The target was a DUF302 domain-containing protein from Burkholderiaceae.

Target sequence: MTTQPEPSAAPPSTALTLPSRHDFQTTVIRLKEALAASGITLFADIDQAAAAREAGMALRPTRLFLFGNPKAGTPVMVANPLAALELPLRAVIWEDDEHAVHLTYHDVTKTLGGVYRVDPSIYAPLSRMPGLLQRIVDED

Starting minibinder sequence: SIIRFLTEDLGAEQYPSGDDDVLFFMTTENADNRTAFFYNEKTRELEVIEYDRDEGRIYVYDLR

The two are predicted to dock like this:
Amino acid sequence: MTTQPEPSAAPPSTALTLPSRHDFQTTVIRLKEALAASGITLFADIDQAAAAREAGMALRPTRLFLFGNPKAGTPVMVANPLAALELPLRAVIWEDDEHAVHLTYHDVTKTLGGVYRVDPSIYAPLSRMPGLLQRIVDED
Amino acid sequence: SIIRFLTEDLGAEQYPSGDDDVLFFMTTENADNRTAFFYNEKTRELEVIEYDRDEGRIYVYDLR
Repeated sequence: MTTQPEPSAAPPSTALTLPSRHDFQTTVIRLKEALAASGITLFADIDQAAAAREAGMALRPTRLFLFGNPKAGTPVMVANPLAALELPLRAVIWEDDEHAVHLTYHDVTKTLGGVYRVDPSIYAPLSRMPGLLQRIVDED
Repeated sequence: SIIRFLTEDLGAEQYPSGDDDVLFFMTTENADNRTAFFYNEKTRELEVIEYDRDEGRIYVYDLR
């Protein structure tokens, strides 16, 4: 006798997902170009689908990016060292089973403000990121 | 000037922005909302981000 577990109740969501008007590769290129144009350092580009393939498994296109600016992030970690679990910032570009492309990132107000209790006067420079991410997924 | 308006009329305080070209001001904490202003001195652009303490919402205005 087995009961299928109920889907877990969603925790208060810190993730925001934007649909991309561009295909997967174009969305990736636009992200990297926008970061470079803004002087934001790309610390990591992790191709999760390639990693899955190397392990003999399949995953639809999924890329994780870690990026940031130490001048903006360091004051947050000074205020709460545990915020280093959330910094540098990250975003995932992924394709669903209908081939639609999405960009998902964490709402720093809910994470840094809500979970890590950093004052917005300290973390607000990081909350400028959603505007940049929206432009990546939109037309010009 | 926009800086005098923010500091003297709105009572916003200045904080580090992490960007040498950008001044960051924020209204002092009050009950439910705070507003951040990012003023780029080179481009004269003003970005405004509003925070709702309970909802975590962000409203962004790009004023020139």

All structures and outcomes here were predicted by computation, and none was tested experimentally.

Trial 1 made the mutation F24G, and predicted binding was impaired. In the starting design, which served as the first template, F24 on the binder's second strand lay against target residues S121, A124 and P125. Glycine has no side chain to cover this helical patch, and the variant could not be placed reliably on the target, suggesting that the nonpolar cover mattered.

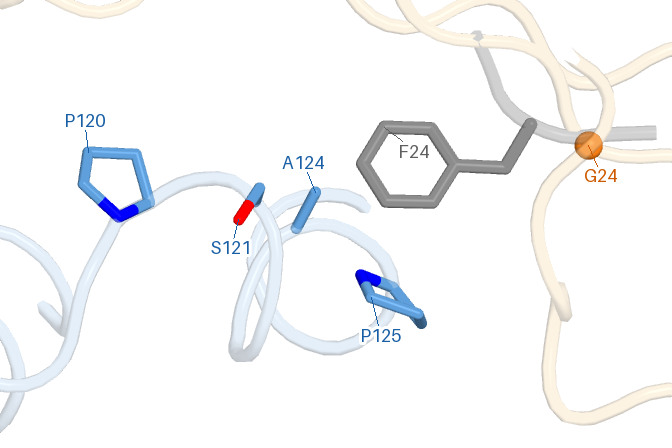
F24G beside target P120, S121, A124 and P125, with the old side chain in gray, the new residue in orange and target residues in blue. Only one of the repeated predictions is pictured each time, with dashes for its possible hydrogen bonds; only those that persist from model to model count as bonds in the text.

Trial 2, F24G+I49V, was marked as a worse binder in the prediction. Besides removing the same ring, it shortened I49 on the fourth strand, which had touched target S127 and R128. Again no dependable binding mode emerged. Since F24G was harmful alone, the effect of valine remained unknown.

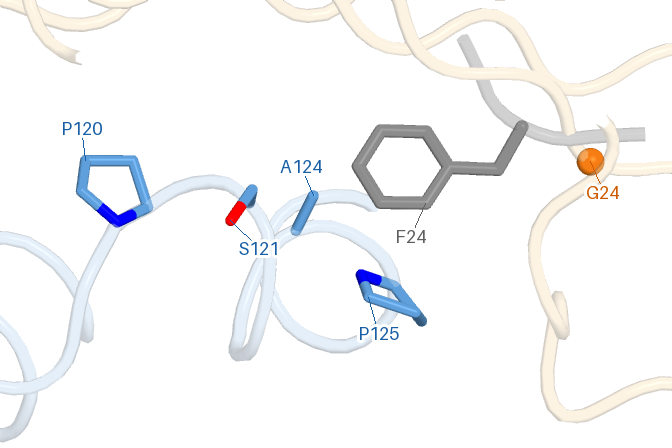
F24G with target P120, S121, A124 and P125.

In trial 3, computed affinity after P16D stood about level with that of the template. Proline and aspartate alike only grazed target P125, so this loop position seemed to contribute little. Binder E47 settled against target R128 without evident benefit, and the mutation was not kept.

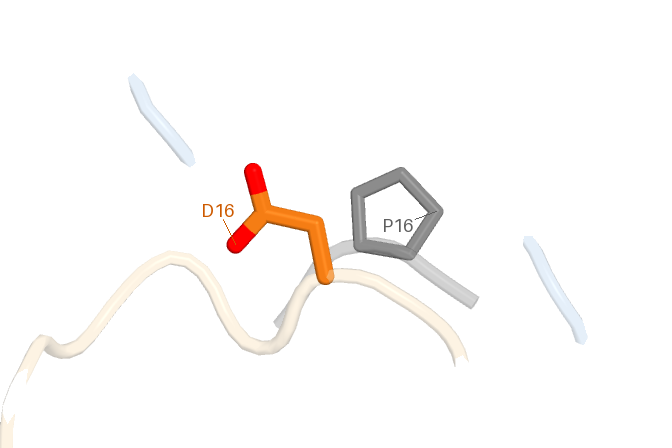
P16D, with no target residue near enough to be drawn.

With P16V+F24Q installed in trial 4, the design was predicted to be an inferior binder. Its placement became uncertain. Polar glutamine was plausibly a poor substitute for phenylalanine against target A124 and P125, although the valine in the loop may have shared the blame.

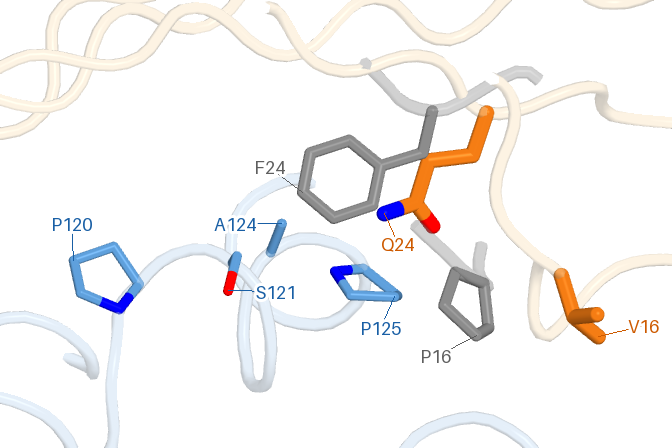
P16V+F24Q with target P120, S121, A124 and P125.

When F24A+Y51F was made in trial 5, modelled recognition of the target deteriorated. Y51, on the fourth strand, had rested against target Y123, A124 and S127 and formed a hydrogen bond to S127. Phenylalanine lacked the hydroxyl for that bond, while alanine left only a methyl group at position 24. Either loss could explain why no trustworthy complex was found.

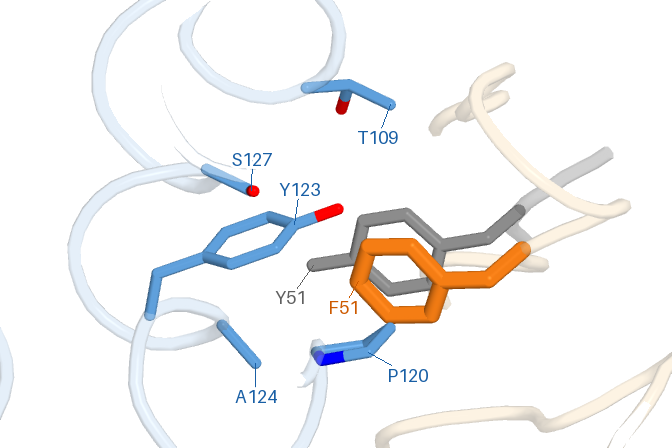
Y51F with target T109, P120, Y123, A124 and S127.

Trial 6 introduced R34W, and predicted binding was improved. On the third strand, arginine had formed a salt bridge with target D119 and touched P120. Tryptophan gave up the charge pair but lay against both P120 and Y123 of the target, whose rings probably suited a broad aromatic partner.

The binder also shifted. Its D19 and D21 formed salt bridges with target R128 and its L23 met target P125, while F24 left its patch. The R34W variant became the template.

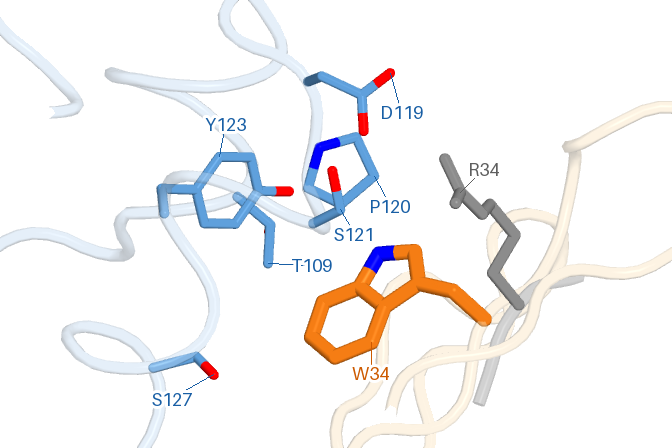
R34W among target T109, D119, P120, S121, Y123 and S127.

For trial 7, F25A+W34R, the forecast was a far worse binder. In the shifted arrangement, F25 on the second strand had covered target P120, S121 and A124. Trimming it while undoing the tryptophan stripped two aromatic groups from around target P120, and the variant had no well-defined position.

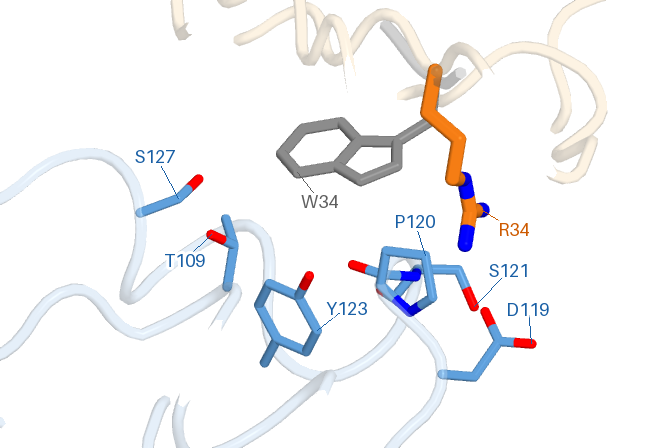
W34R laid onto the template's pose, near target D119, P120 and Y123.

In trial 8, expected affinity after S17L fell far below that of the template. The loop serine had only brushed target P125, yet with leucine the binder could not be docked reliably. That faint contact did not explain the loss; perhaps the loop needed a small or polar residue to hold its shape.

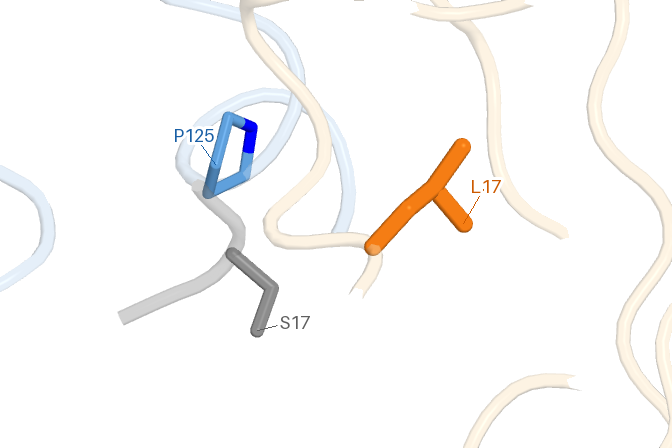
S17L laid onto the template's pose, beside target P125.

Carrying D19Y+F38Y, the variant of trial 9 was computed to be a far inferior binder. Loop residue D19 had paired with target R128, and F38 on the third strand had contacted target A124, P125 and R128. One mutation removed a charge and the other brought a hydroxyl to a largely nonpolar contact. Either might have caused the uncertain placement that followed.

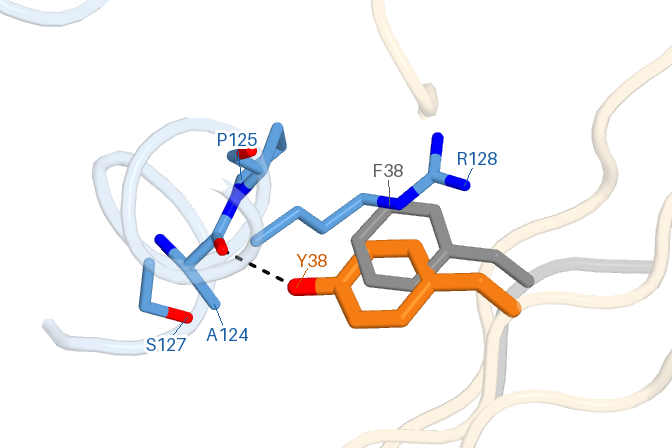
F38Y with target A124, P125, S127 and R128.

Once T28I+I58T was made in trial 10, predicted recognition improved. On the second strand, isoleucine reached target S121, where threonine had made no lasting contact. On the fifth strand, the opposite exchange gave up a contact with target T109.

The binder moved again: F24 returned to target S121 and A124, and D20 formed a salt bridge with target K71. Binder D21, L23 and F25 parted from target R128, P125 and P120, respectively. The benefit could have come from either mutation or from the overall reseating, and both were carried into the template.

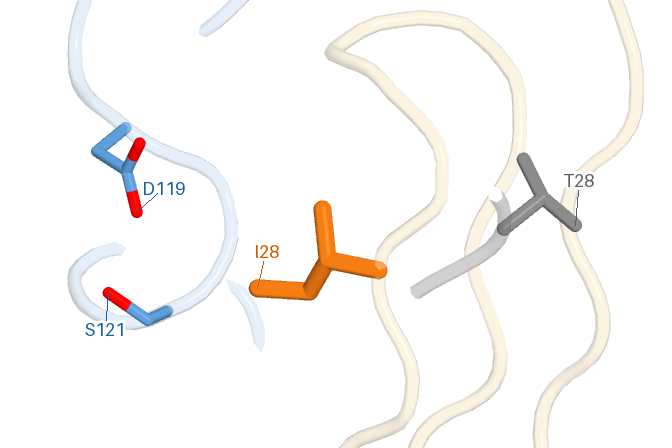
T28I near target D119 and S121, with the old binder laid onto the new pose.

Trial 11 tested F5L, which left predicted binding essentially unchanged. Neither side chain at this position in the binder's helix engaged the target steadily, and the template kept F5.

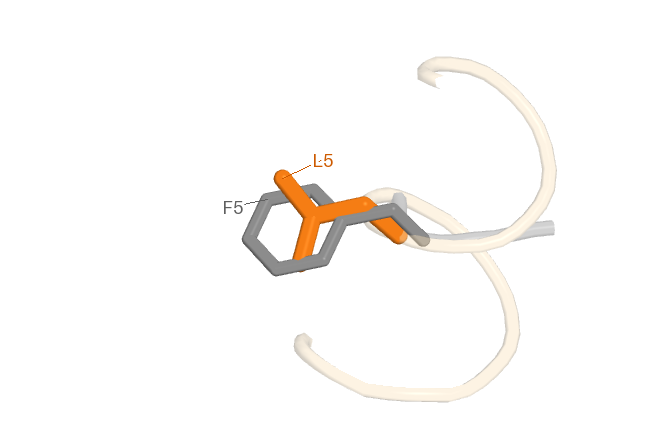
F5L, with no target residue within drawing distance.

Trial 12, W34M+E47D, was predicted to give a much worse binder. W34 had spanned target P120, Y123 and A124, and E47 on the fourth strand had formed a salt bridge with target R128. The variant found no convincing fit. Methionine lacks tryptophan's flat face, and aspartate keeps glutamate's charge with less reach, so both contacts may have suffered.

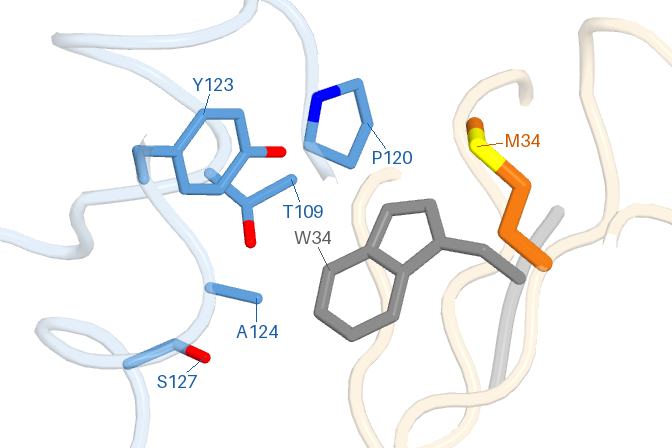
W34M with target T109, P120, Y123, A124 and S127.

In trial 13, modelled affinity after D19Y+D20Q lay far below the template's. D19 by then only skimmed target R128, but D20 held the salt bridge to target K71. With both acids gone, the binding mode was unresolved, which hinted that this loop benefited from negative charge near those basic residues.

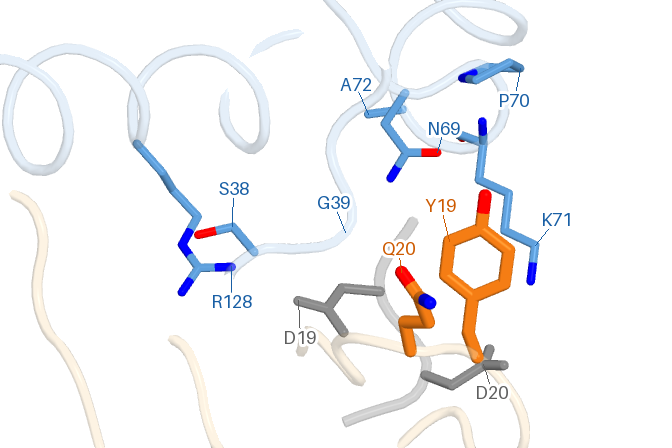
D19Y+D20Q laid onto the template's pose, near target N69, K71 and R128.

With G56L+V60Y in place, trial 14 yielded what was predicted to be a superior binder. Neither fifth-strand position had made steady contact before. Leucine now met target T109, while tyrosine lay against target G131 and R135 and formed a hydrogen bond to the G131 backbone. A glycine leaves a helix surface open, which probably let the ring and its hydroxyl approach closely.

Elsewhere, binder W34 gained a hydrogen bond to target Y123 and binder T58 reached target G131, although D20 lost its bridge to target K71 and F24 its contact with target S121. The two mutations shared the credit, and both entered the template.

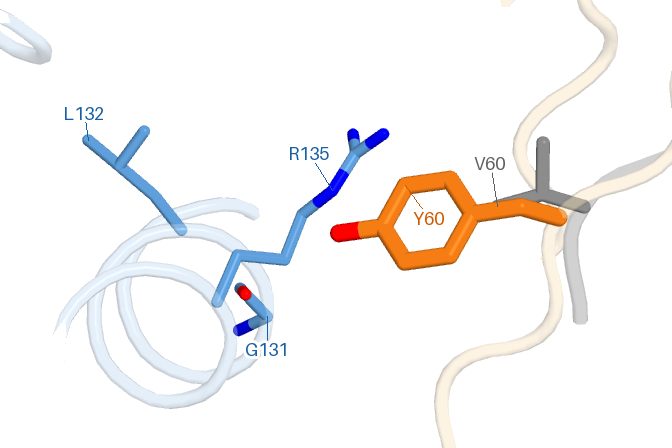
V60Y with target G131, L132 and R135.

When Y15Q+Y60W was made in trial 15, computed recognition declined. Y15 on the first strand had leaned on target S121, which glutamine hardly reached. Tryptophan at position 60 still touched target R135 but lost both the packing and the hydrogen bond at G131, so a larger ring did not reproduce tyrosine's role. The backbone hydrogen bond from binder G18 to target N69 also disappeared, and any of these losses may have contributed.

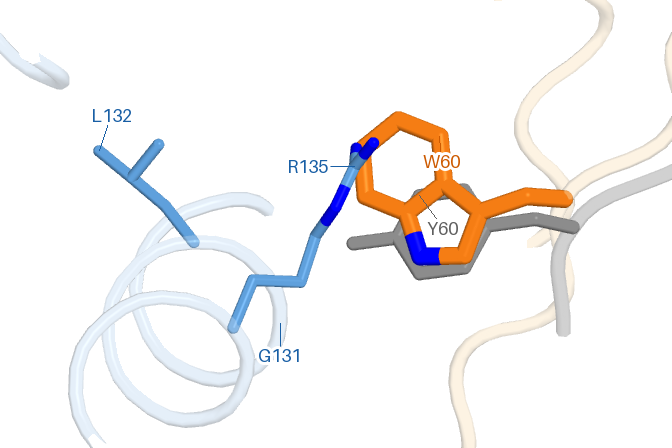
Y60W with target G131, L132 and R135.

Trial 16 combined F38N+R57A, and predicted binding was severely impaired. F38 had sat against target P125 and R128, whereas R57 on the fifth strand had no stable target partner. Exchanging the ring for a small polar amide was the likelier reason that no reliable complex emerged, though an indirect role for R57 remained possible.

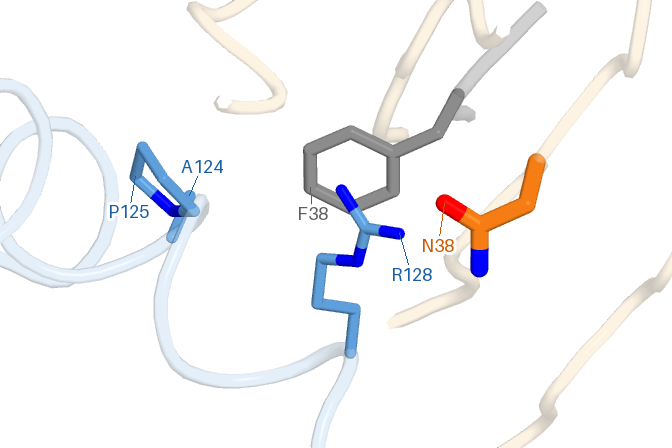
F38N with target A124, P125 and R128.

Trial 17, F38W+L56M, came out of the prediction as a far worse binder. Tryptophan still contacted target P125 and R128, and methionine kept target T109 while adding S127. Binder G18 switched its hydrogen bond from target N69 to K71, and Y60 gained one to target R135, but binder Y51 and T58 lost touch with target T109 and G131. These exchanges did not readily explain so large a drop, although the bulkier ring may have fitted poorly.

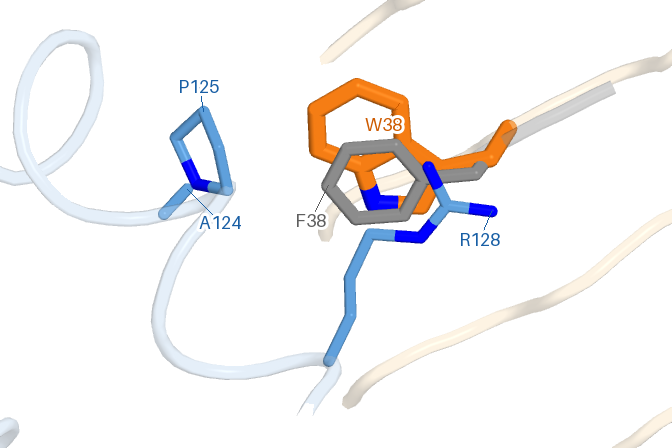
F38W with target A124, P125 and R128.

In trial 18, predicted affinity after F24L stayed roughly level with the template's. Leucine held on to target P125 but not A124. Binder D20 regained target K71, Y60 moved its hydrogen bond from target G131 to R135, and W34 and T58 lost contacts with target A124 and G131. Set beside the earlier glycine, alanine and glutamine variants, this suggested that position 24 needed hydrophobic bulk more than aromaticity. The template retained F24.

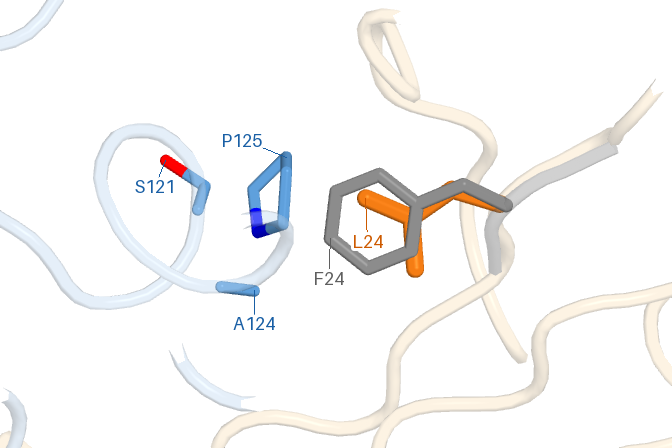
F24L with target S121, A124 and P125.

With F38L installed in trial 19, the design was expected to be an inferior binder. Leucine stayed against target R128 but no longer reached P125, which pointed to the value of spanning both. Tyrosine, asparagine and tryptophan had also appeared here in poorer variants, consistent with a need for phenylalanine's particular size and nonpolar face, although each had come with a second mutation.

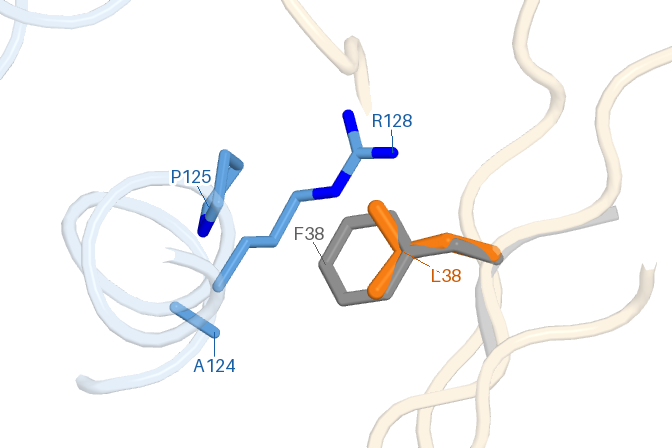
F38L with target A124, P125 and R128.

The best design overall was the template from trial 14, which carried T28I+R34W+G56L+I58T+V60Y. It was predicted to bind far better than the start, and its interface was modelled with confidence.

Final sequence: SIIRFLTEDLGAEQYPSGDDDVLFFMTIENADNWTAFFYNEKTRELEVIEYDRDELRTYYYDLR

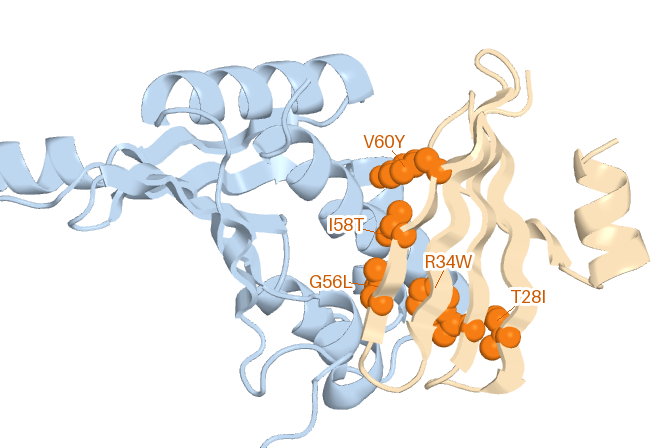
The final complex, with the target in pale blue, the binder in pale orange and side chains that differ from the start as orange spheres.

The predictions favored a binder whose strands laid hydrophobic side chains along the target's helical surface from P120 to R135. At the center were tryptophan at binder position 34, against target P120, Y123 and A124; phenylalanine at 38, across target P125 and R128; and phenylalanine or leucine at 24, on target P125. Leucine at 56 and tyrosine at 60, favored as a pair, added contacts with target T109, G131 and R135. Isoleucine at 28, favored together with threonine at 58, joined binder Y15 and M26 at target S121. Among the polar residues, binder E47 and E45 paired with target R128 and R135, and the G18 backbone bonded to target N69.

The predictions disfavored small or polar residues at binder position 24, leucine at 17 and leucine at 38. They also went against every double mutant that replaced W34, F38 or Y60 or removed acids from positions 19 and 20, so those residues were best left in place.